# Fitting a nanobody to a bacterial DUF5615 protein

A tryptophan, with its broad aromatic ring, marks this site on a bacterial DUF5615 domain-containing protein. It sits on a strand, on a face of the target that mixes nonpolar and acidic side chains.

Target sequence: MKIWVDAQLPPTLASWLTETFGLEASALRDLGLRDAQDMEIFGAARAENVVIITKDSDFIDLVCRLGSPPQILWLTCGNVTNRNLRKLLMATLPNALEQLQQGEMIVEITNTP

Starting nanobody sequence: EVQLLESGGGLVQPGGSLRLSCAASGFTFSNYFMSWVRQAPGKGPEWVSGINGRGRHPYYAASVKGRFTISRDNSKNTLYLQMNSLRAEDTAVYYCARPSRGYYGDGFAPRGQGTLVTVSS

Computed backbone of the complex, before any changes:
Amino acid sequence: MKIWVDAQLPPTLASWLTETFGLEASALRDLGLRDAQDMEIFGAARAENVVIITKDSDFIDLVCRLGSPPQILWLTCGNVTNRNLRKLLMATLPNALEQLQQGEMIVEITNTP
Amino acid sequence: EVQLLESGGGLVQPGGSLRLSCAASGFTFSNYFMSWVRQAPGKGPEWVSGINGRGRHPYYAASVKGRFTISRDNSKNTLYLQMNSLRAEDTAVYYCARPSRGYYGDGFAPRGQGTLVTVSS
Repeated sequence: MKIWVDAQLPPTLASWLTETFGLEASALRDLGLRDAQDMEIFGAARAENVVIITKDSDFIDLVCRLGSPPQILWLTCGNVTNRNLRKLLMATLPNALEQLQQGEMIVEITNTP
Repeated sequence: EVQLLESGGGLVQPGGSLRLSCAASGFTFSNYFMSWVRQAPGKGPEWVSGINGRGRHPYYAASVKGRFTISRDNSKNTLYLQMNSLRAEDTAVYYCARPSRGYYGDGFAPRGQGTLVTVSS
């Protein structure tokens, strides 16, 4: 499972995911896509059959309209510190990865009850 | 096993309204993004609308935005589509779906058996 980390997320999140969960994760910056439009990012993500982790609802709109791949791991937790984001992911990511592996197109992670 | 059952379709005149329902069972409904997909005769499937598990983030295809409203009642395991200002081009079988990888190109799973909406004078 390849994961691409959207530019609006902390730049160190990709290396943290690799170190903490053993995932193949890359930041869009490191792929030369930091300033690319969402459609260009979507097209590249489709070609590589990746999961995009993002807060951006525009990727939800794209995958609903154009289909999977890519799959979307959608963060709806609002603005949180890097520390609190990592805590949230420690608690929620194992189940989210299982849903993605089973073929869910969109998996949401939230911190609201 | 996942079961989805659509209802509420029928014959309606242009400009009219219908409300579709989808009863869900066999999974924790509130955990899943849900969609409506339609298929006109002789055409491929077309995504219409989607909504997140908690029902707070609705999404619409451009062709239906402003006319259709998706909602869900998680206490009843039911997804809804309110369709207003109906047009002849809205004529299709409407399916409730739990979107999965490849569902536009490789079929829909899981989805219901559909409910027919016919918009005609």

Every structure and change in binding described here is computed rather than measured. Residues are numbered sequentially along each chain, not by an antibody scheme.

## 1. P99Y and Y104D

Q: In the binder's CDR3 loop, P99 rests on target M105, while Y104 touches target C64 and G67 and hydrogen-bonds to the C64 backbone. What do P99Y and Y104D do?

A: Predicted binding is greatly reduced, and the mutant cannot be placed reliably. Added bulk at 99 or the lost ring at 104 could be responsible.

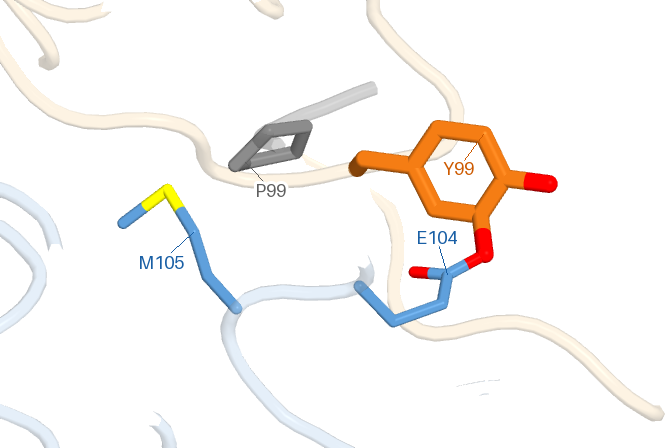
P99Y beside target E104 and M105, with the old side chain gray, the new one orange and target residues blue. Each close-up shows one of several predicted models, with close polar atoms joined by dashes; the discussion ignores those that don't recur across predictions.

## 2. R101A

Q: CDR3 residue R101 lies against target S68, Q71 and G103, sharing a backbone hydrogen bond with G103. How does R101A fare?

A: It is strongly disfavored by the calculation, and no dependable complex emerges. Alanine has the same backbone groups, so the long arginine side chain probably contributes.

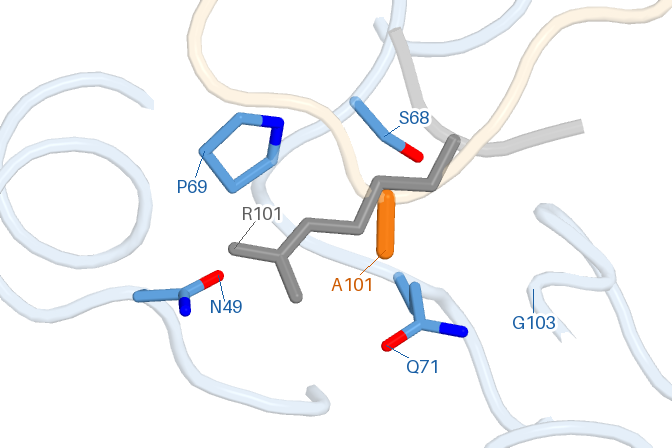
R101A near target S68, Q71 and G103.

## 3. Y59H

Q: In CDR2, Y59 contacts target S57, I60 and W74. What follows from Y59H?

A: Predicted binding is greatly improved, making this the best design so far. H59 still touches I60 and hydrogen-bonds to target D61. Binder F33 now reaches W74, and binder R54 gains a hydrogen bond to target T76 and a salt bridge to target E108. The smaller polar ring may suit the acidic helix and let neighboring residues settle.

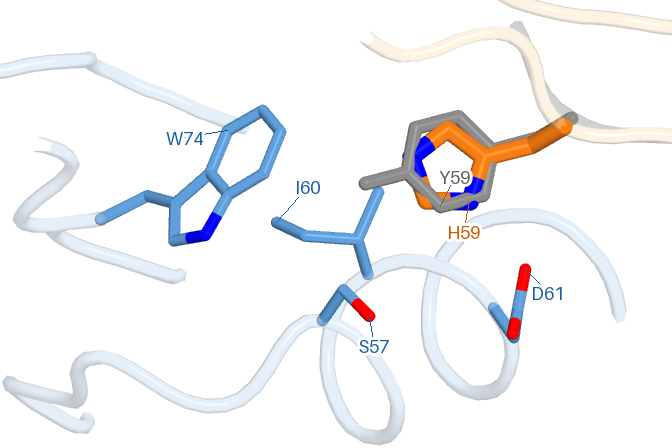
Y59H among target S57, I60, D61 and W74.

## 4. F33V and G102H

Q: F33 in CDR1 meets target I60, C64, W74 and I106, while G102 in CDR3 grazes target S68. With H59 retained, what happens with F33V and G102H?

A: The pair is predicted to be highly deleterious, leaving the binder's placement uncertain. Valine may underfill the nonpolar patch, or histidine may strain the loop.

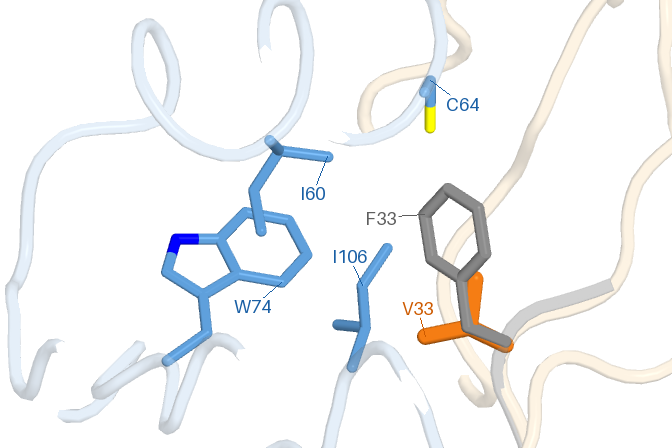
F33V laid onto the earlier design's pose, with target I60, C64, W74 and I106.

## 5. N52H and S100W

Q: CDR2's N52 touches target W74 and hydrogen-bonds to E108; CDR3's S100 skims target S68, G103 and M105. What is the effect of N52H with S100W?

A: Predicted binding is sharply reduced. With no trustworthy structure, crowding by either ring is only a guess.

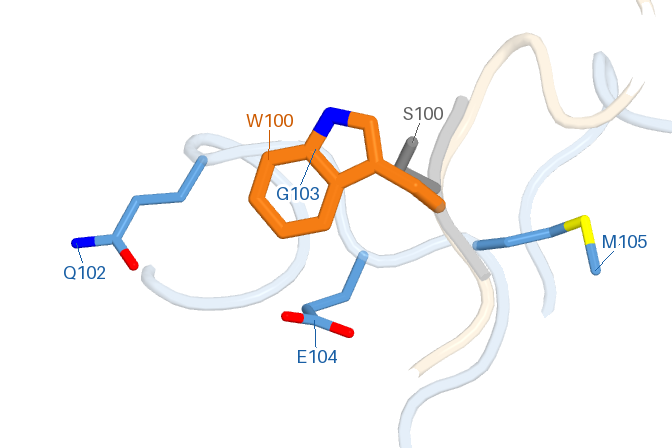
S100W beside target Q102, G103, E104 and M105.

## 6. Y32F and G53S

Q: Y32 in CDR1 leans on target E104, and G53 in CDR2 scarcely reaches target E108. How do Y32F and G53S compare?

A: The modelled interface deteriorates markedly. F32 keeps its contact and S53 hydrogen-bonds to E108, but binder R54 loses its bonds to target T76 and E108. Serine may compete with that arginine, though the missing tyrosine hydroxyl could also matter.

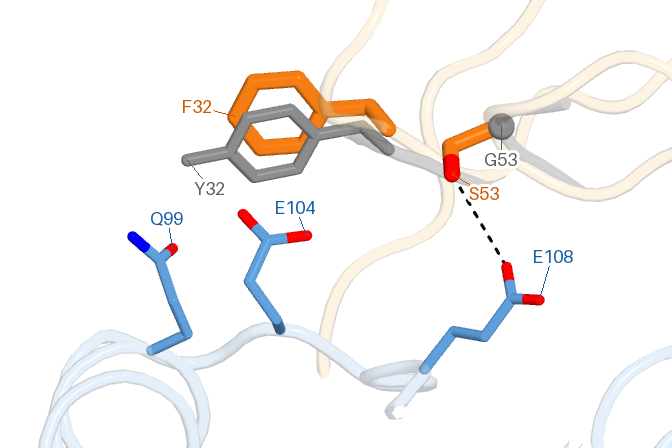
Y32F and G53S with target Q99, E104 and E108.

## 7. N52R

Q: Binder N52 sits against target W74 and bonds to the acidic E108. What does the positive charge of N52R bring?

A: The change is strongly disfavored by the calculation, which finds no convincing arrangement. A compact fit seems to count for more here than complementary charge.

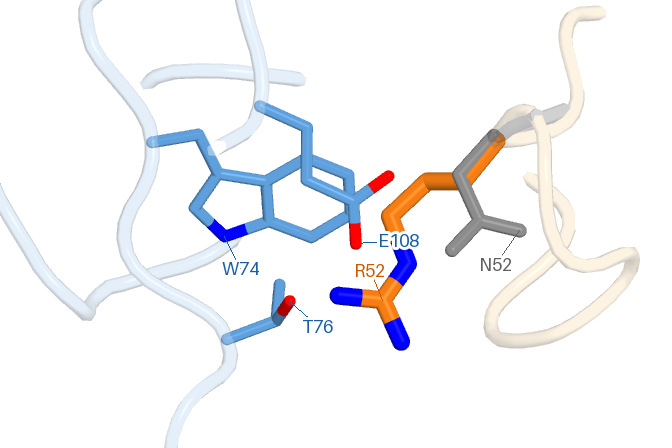
N52R laid onto the earlier design's pose, with target W74, T76 and E108.

## 8. F33I and P99N

Q: Binder F33 covers the nonpolar patch around target I60, and binder P99 both touches target M105 and shares a backbone hydrogen bond with it. What about F33I with P99N?

A: Predicted binding is much reduced, with no reliable docking. Isoleucine may be a poor substitute for a flat ring, and asparagine a poor partner for methionine.

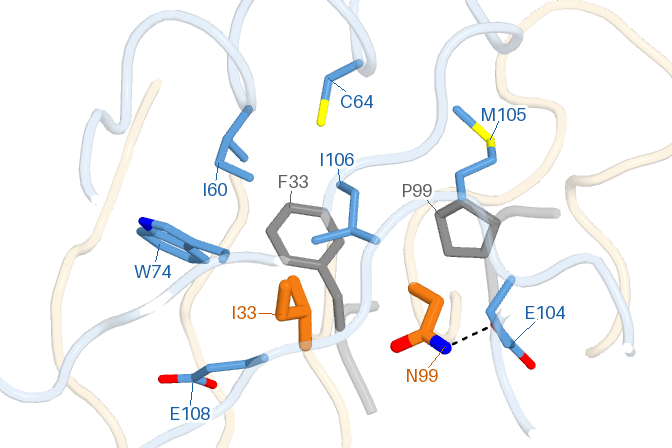
F33I and P99N with target I60, C64, W74, M105 and I106.

## 9. R54Q and S100T

Q: CDR2's R54 bonds to target T76 and E108 and touches T110 and P113, while binder S100 makes only glancing contacts. Where do R54Q and S100T lead?

A: The modelled interface deteriorates. Q54 merely brushes target E108, T110 and T112, and T100 engages no more than serine does. The lost salt bridge is a plausible cause.

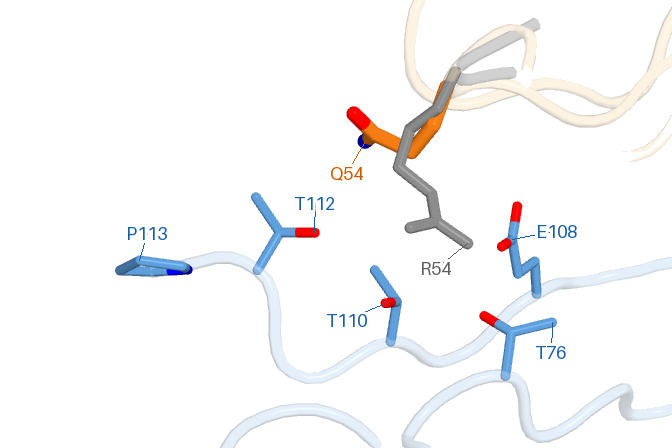
R54Q near target T76, E108, T110 and P113.

## 10. F33V and R54S

Q: Binder F33 lies on the nonpolar patch, and binder R54 pairs with target E108. How does a mutant with F33V and R54S behave?

A: It is predicted to be severely deleterious, and its orientation is unresolved. Shortening both side chains probably sacrifices packing and charge pairing.

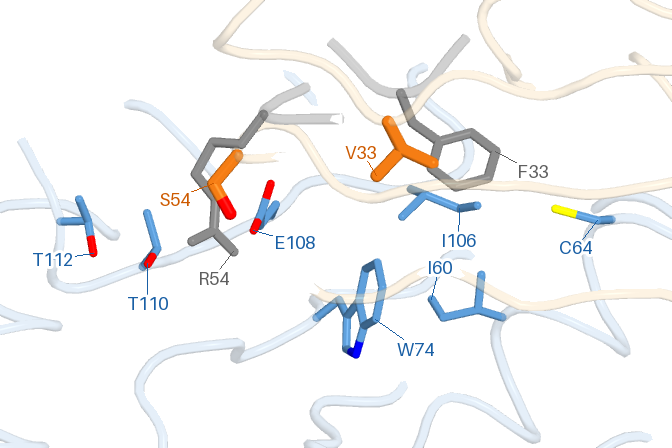
F33V and R54S with target I60, C64, W74, I106 and E108.

## 11. Y32T and Y103H

Q: Binder Y32 contacts target E104, whereas CDR3's Y103 lightly touches target S68 and M105. What comes of Y32T and Y103H?

A: The calculation strongly disfavors the pair and yields no credible complex. Either tyrosine might support the interface or the shape of its loop.

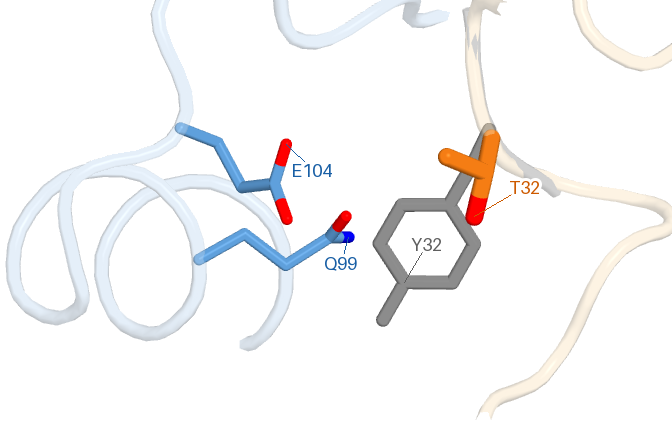
Y32T beside target Q99 and E104.

## 12. H57F and S100Q

Q: H57 in CDR2 rests on target W74, and binder S100 hardly meets the target loop around G103. What do H57F and S100Q do?

A: The modelled interface improves, and both changes enter the best design so far. F57 touches target W74 and T76, while Q100 lies against target E104 and hydrogen-bonds to it. Glutamine's reach or phenylalanine's wider surface could explain the gain.

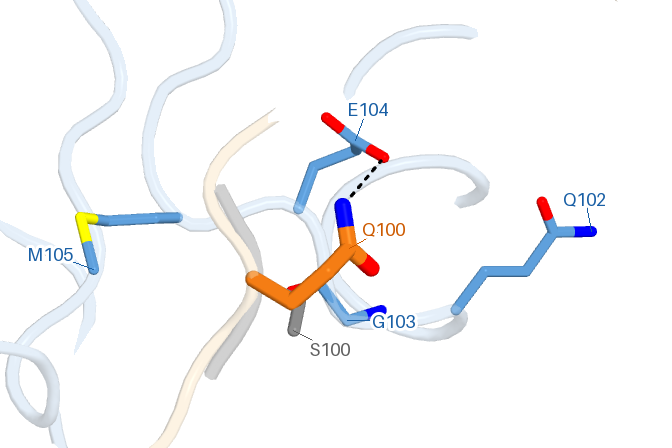
S100Q beside target Q102, G103, E104 and M105.

## 13. N52R and G53K

Q: Binder N52 hydrogen-bonds to target E108, which binder G53 just grazes. How do two positive charges, N52R and G53K, fare?

A: Predicted binding is greatly reduced. Yet R52 forms a salt bridge with E108 and a hydrogen bond with target T76, and K53 hydrogen-bonds to E108, although binder F57 loses touch with T76. These contacts do not explain the result.

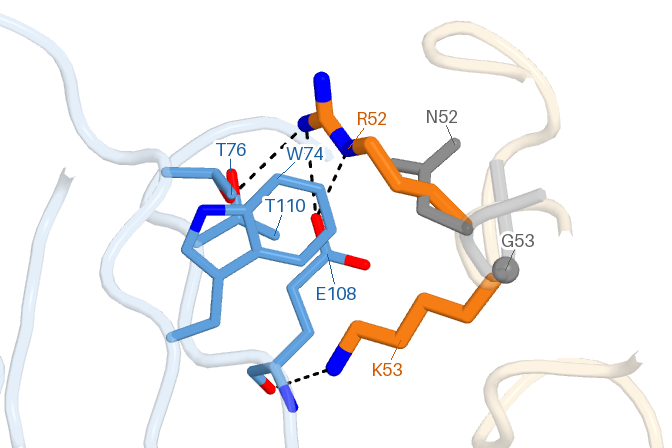
N52R and G53K with target W74, T76, E108 and T110.

## 14. Q100L and R101A

Q: Binder Q100 bonds to target E104, and binder R101 contacts target Q71 and G103. What happens with Q100L and R101A?

A: The modelled interface deteriorates substantially. L100 touches E104 without the hydrogen bond, while A101 keeps both contacts and the backbone bond to G103. The lost bond may contribute, but R101A is also disfavored alone.

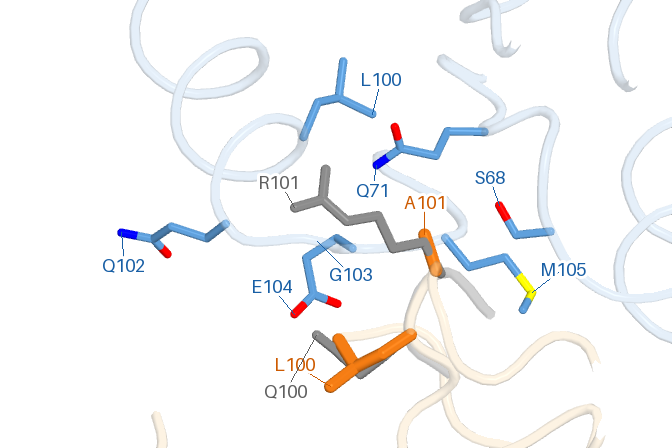
Q100L and R101A with target Q71, G103, E104 and M105.

## 15. F57H and P99L

Q: Binder F57 touches target W74 and T76, and binder P99 lies against target M105. What results from F57H with P99L?

A: The pair is predicted to be beneficial and gives the best design so far. H57 keeps only W74, while L99 retains the packing and backbone bond with M105 and reaches target C64. Binder Q100 now touches target G103, and binder R101 and Y104 hydrogen-bond to the backbones of target Q101 and C64, respectively, as R101 leaves target Q71. Leucine plausibly fills nonpolar space, though neither change is tested alone.

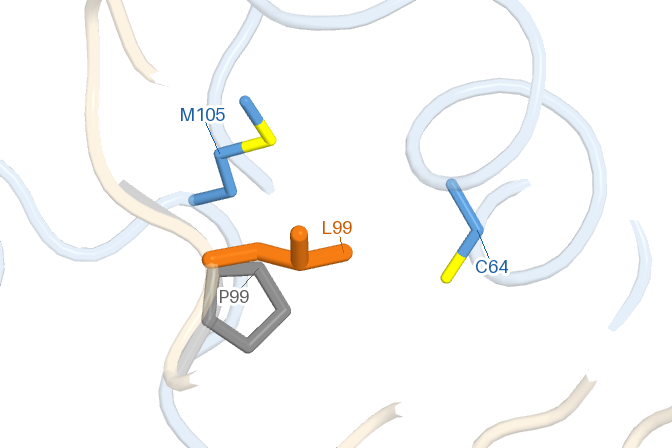
P99L with target C64 and M105.

## 16. L99G

Q: Binder L99 spans target C64 and M105. What is the effect of L99G?

A: Predicted binding is sharply reduced. G99 only skims target E104, M105 and I106, and binder R101 loses its bond to target Q101. Glycine probably leaves a gap and loosens CDR3.

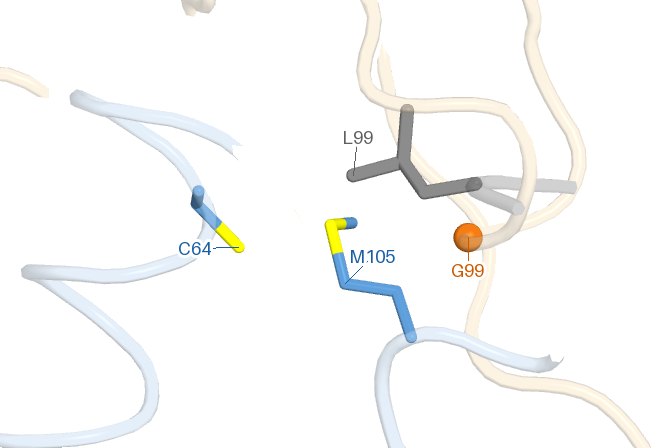
L99G with target C64 and M105.

## 17. Y32F and F33Y

Q: Binder Y32 touches target Q99 and E104, and binder F33 contacts target I60, C64, W74 and I106. What if Y32F and F33Y move a hydroxyl from one ring to the other?

A: The mutant is strongly disfavored by the calculation and has no well-defined placement. A hydroxyl may be unwelcome on the nonpolar patch, missed at position 32, or both.

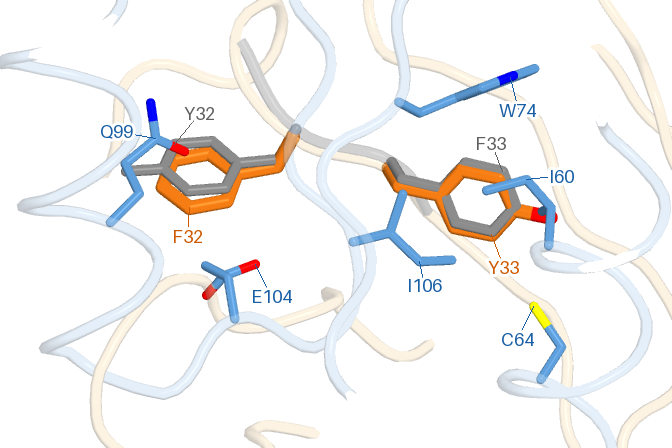
Y32F and F33Y laid onto the earlier design's pose, with target I60, C64, W74, Q99, E104 and I106.

## The best design and what the predictions favor

Mutant 15 is the best overall. It differs from the start by Y59H, P99L and S100Q, and its predicted binding is greatly improved, with a confidently modelled interface.

Final sequence: EVQLLESGGGLVQPGGSLRLSCAASGFTFSNYFMSWVRQAPGKGPEWVSGINGRGRHPHYAASVKGRFTISRDNSKNTLYLQMNSLRAEDTAVYYCARLQRGYYGDGFAPRGQGTLVTVSS

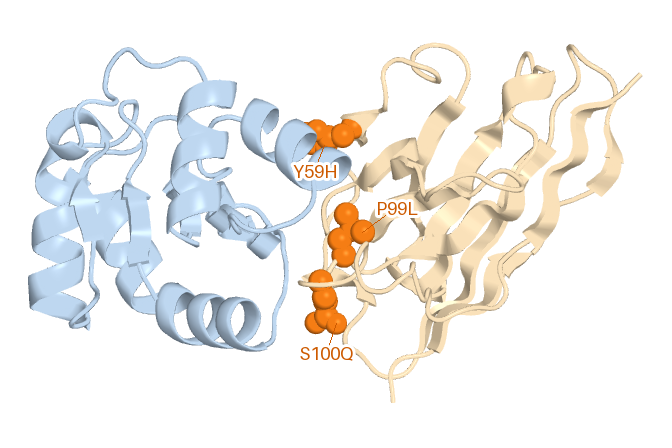
The final complex, with the target pale blue, the binder pale orange and side chains that differ from the start as orange spheres.

The predictions favor a nonpolar center, with binder F33 against target I60, C64, W74 and I106, and binder L99 across target C64 and M105. Around it they favor polar partners of suitable length: binder H59 for target D61, compact N52 and charged R54 for target E108, and Y32, R98 and Q100 for target E104. Binder R101 and Y104 add hydrogen bonds to the target's backbone.

The calculation disfavors glycine at binder position 99, alanine at 101 and arginine at 52. Mutants that replace binder Y32, F33 or G53 are also disfavored, though always alongside a second change. Avoid adding positive charge simply because the target has an acid nearby, since a new salt bridge need not improve predicted binding.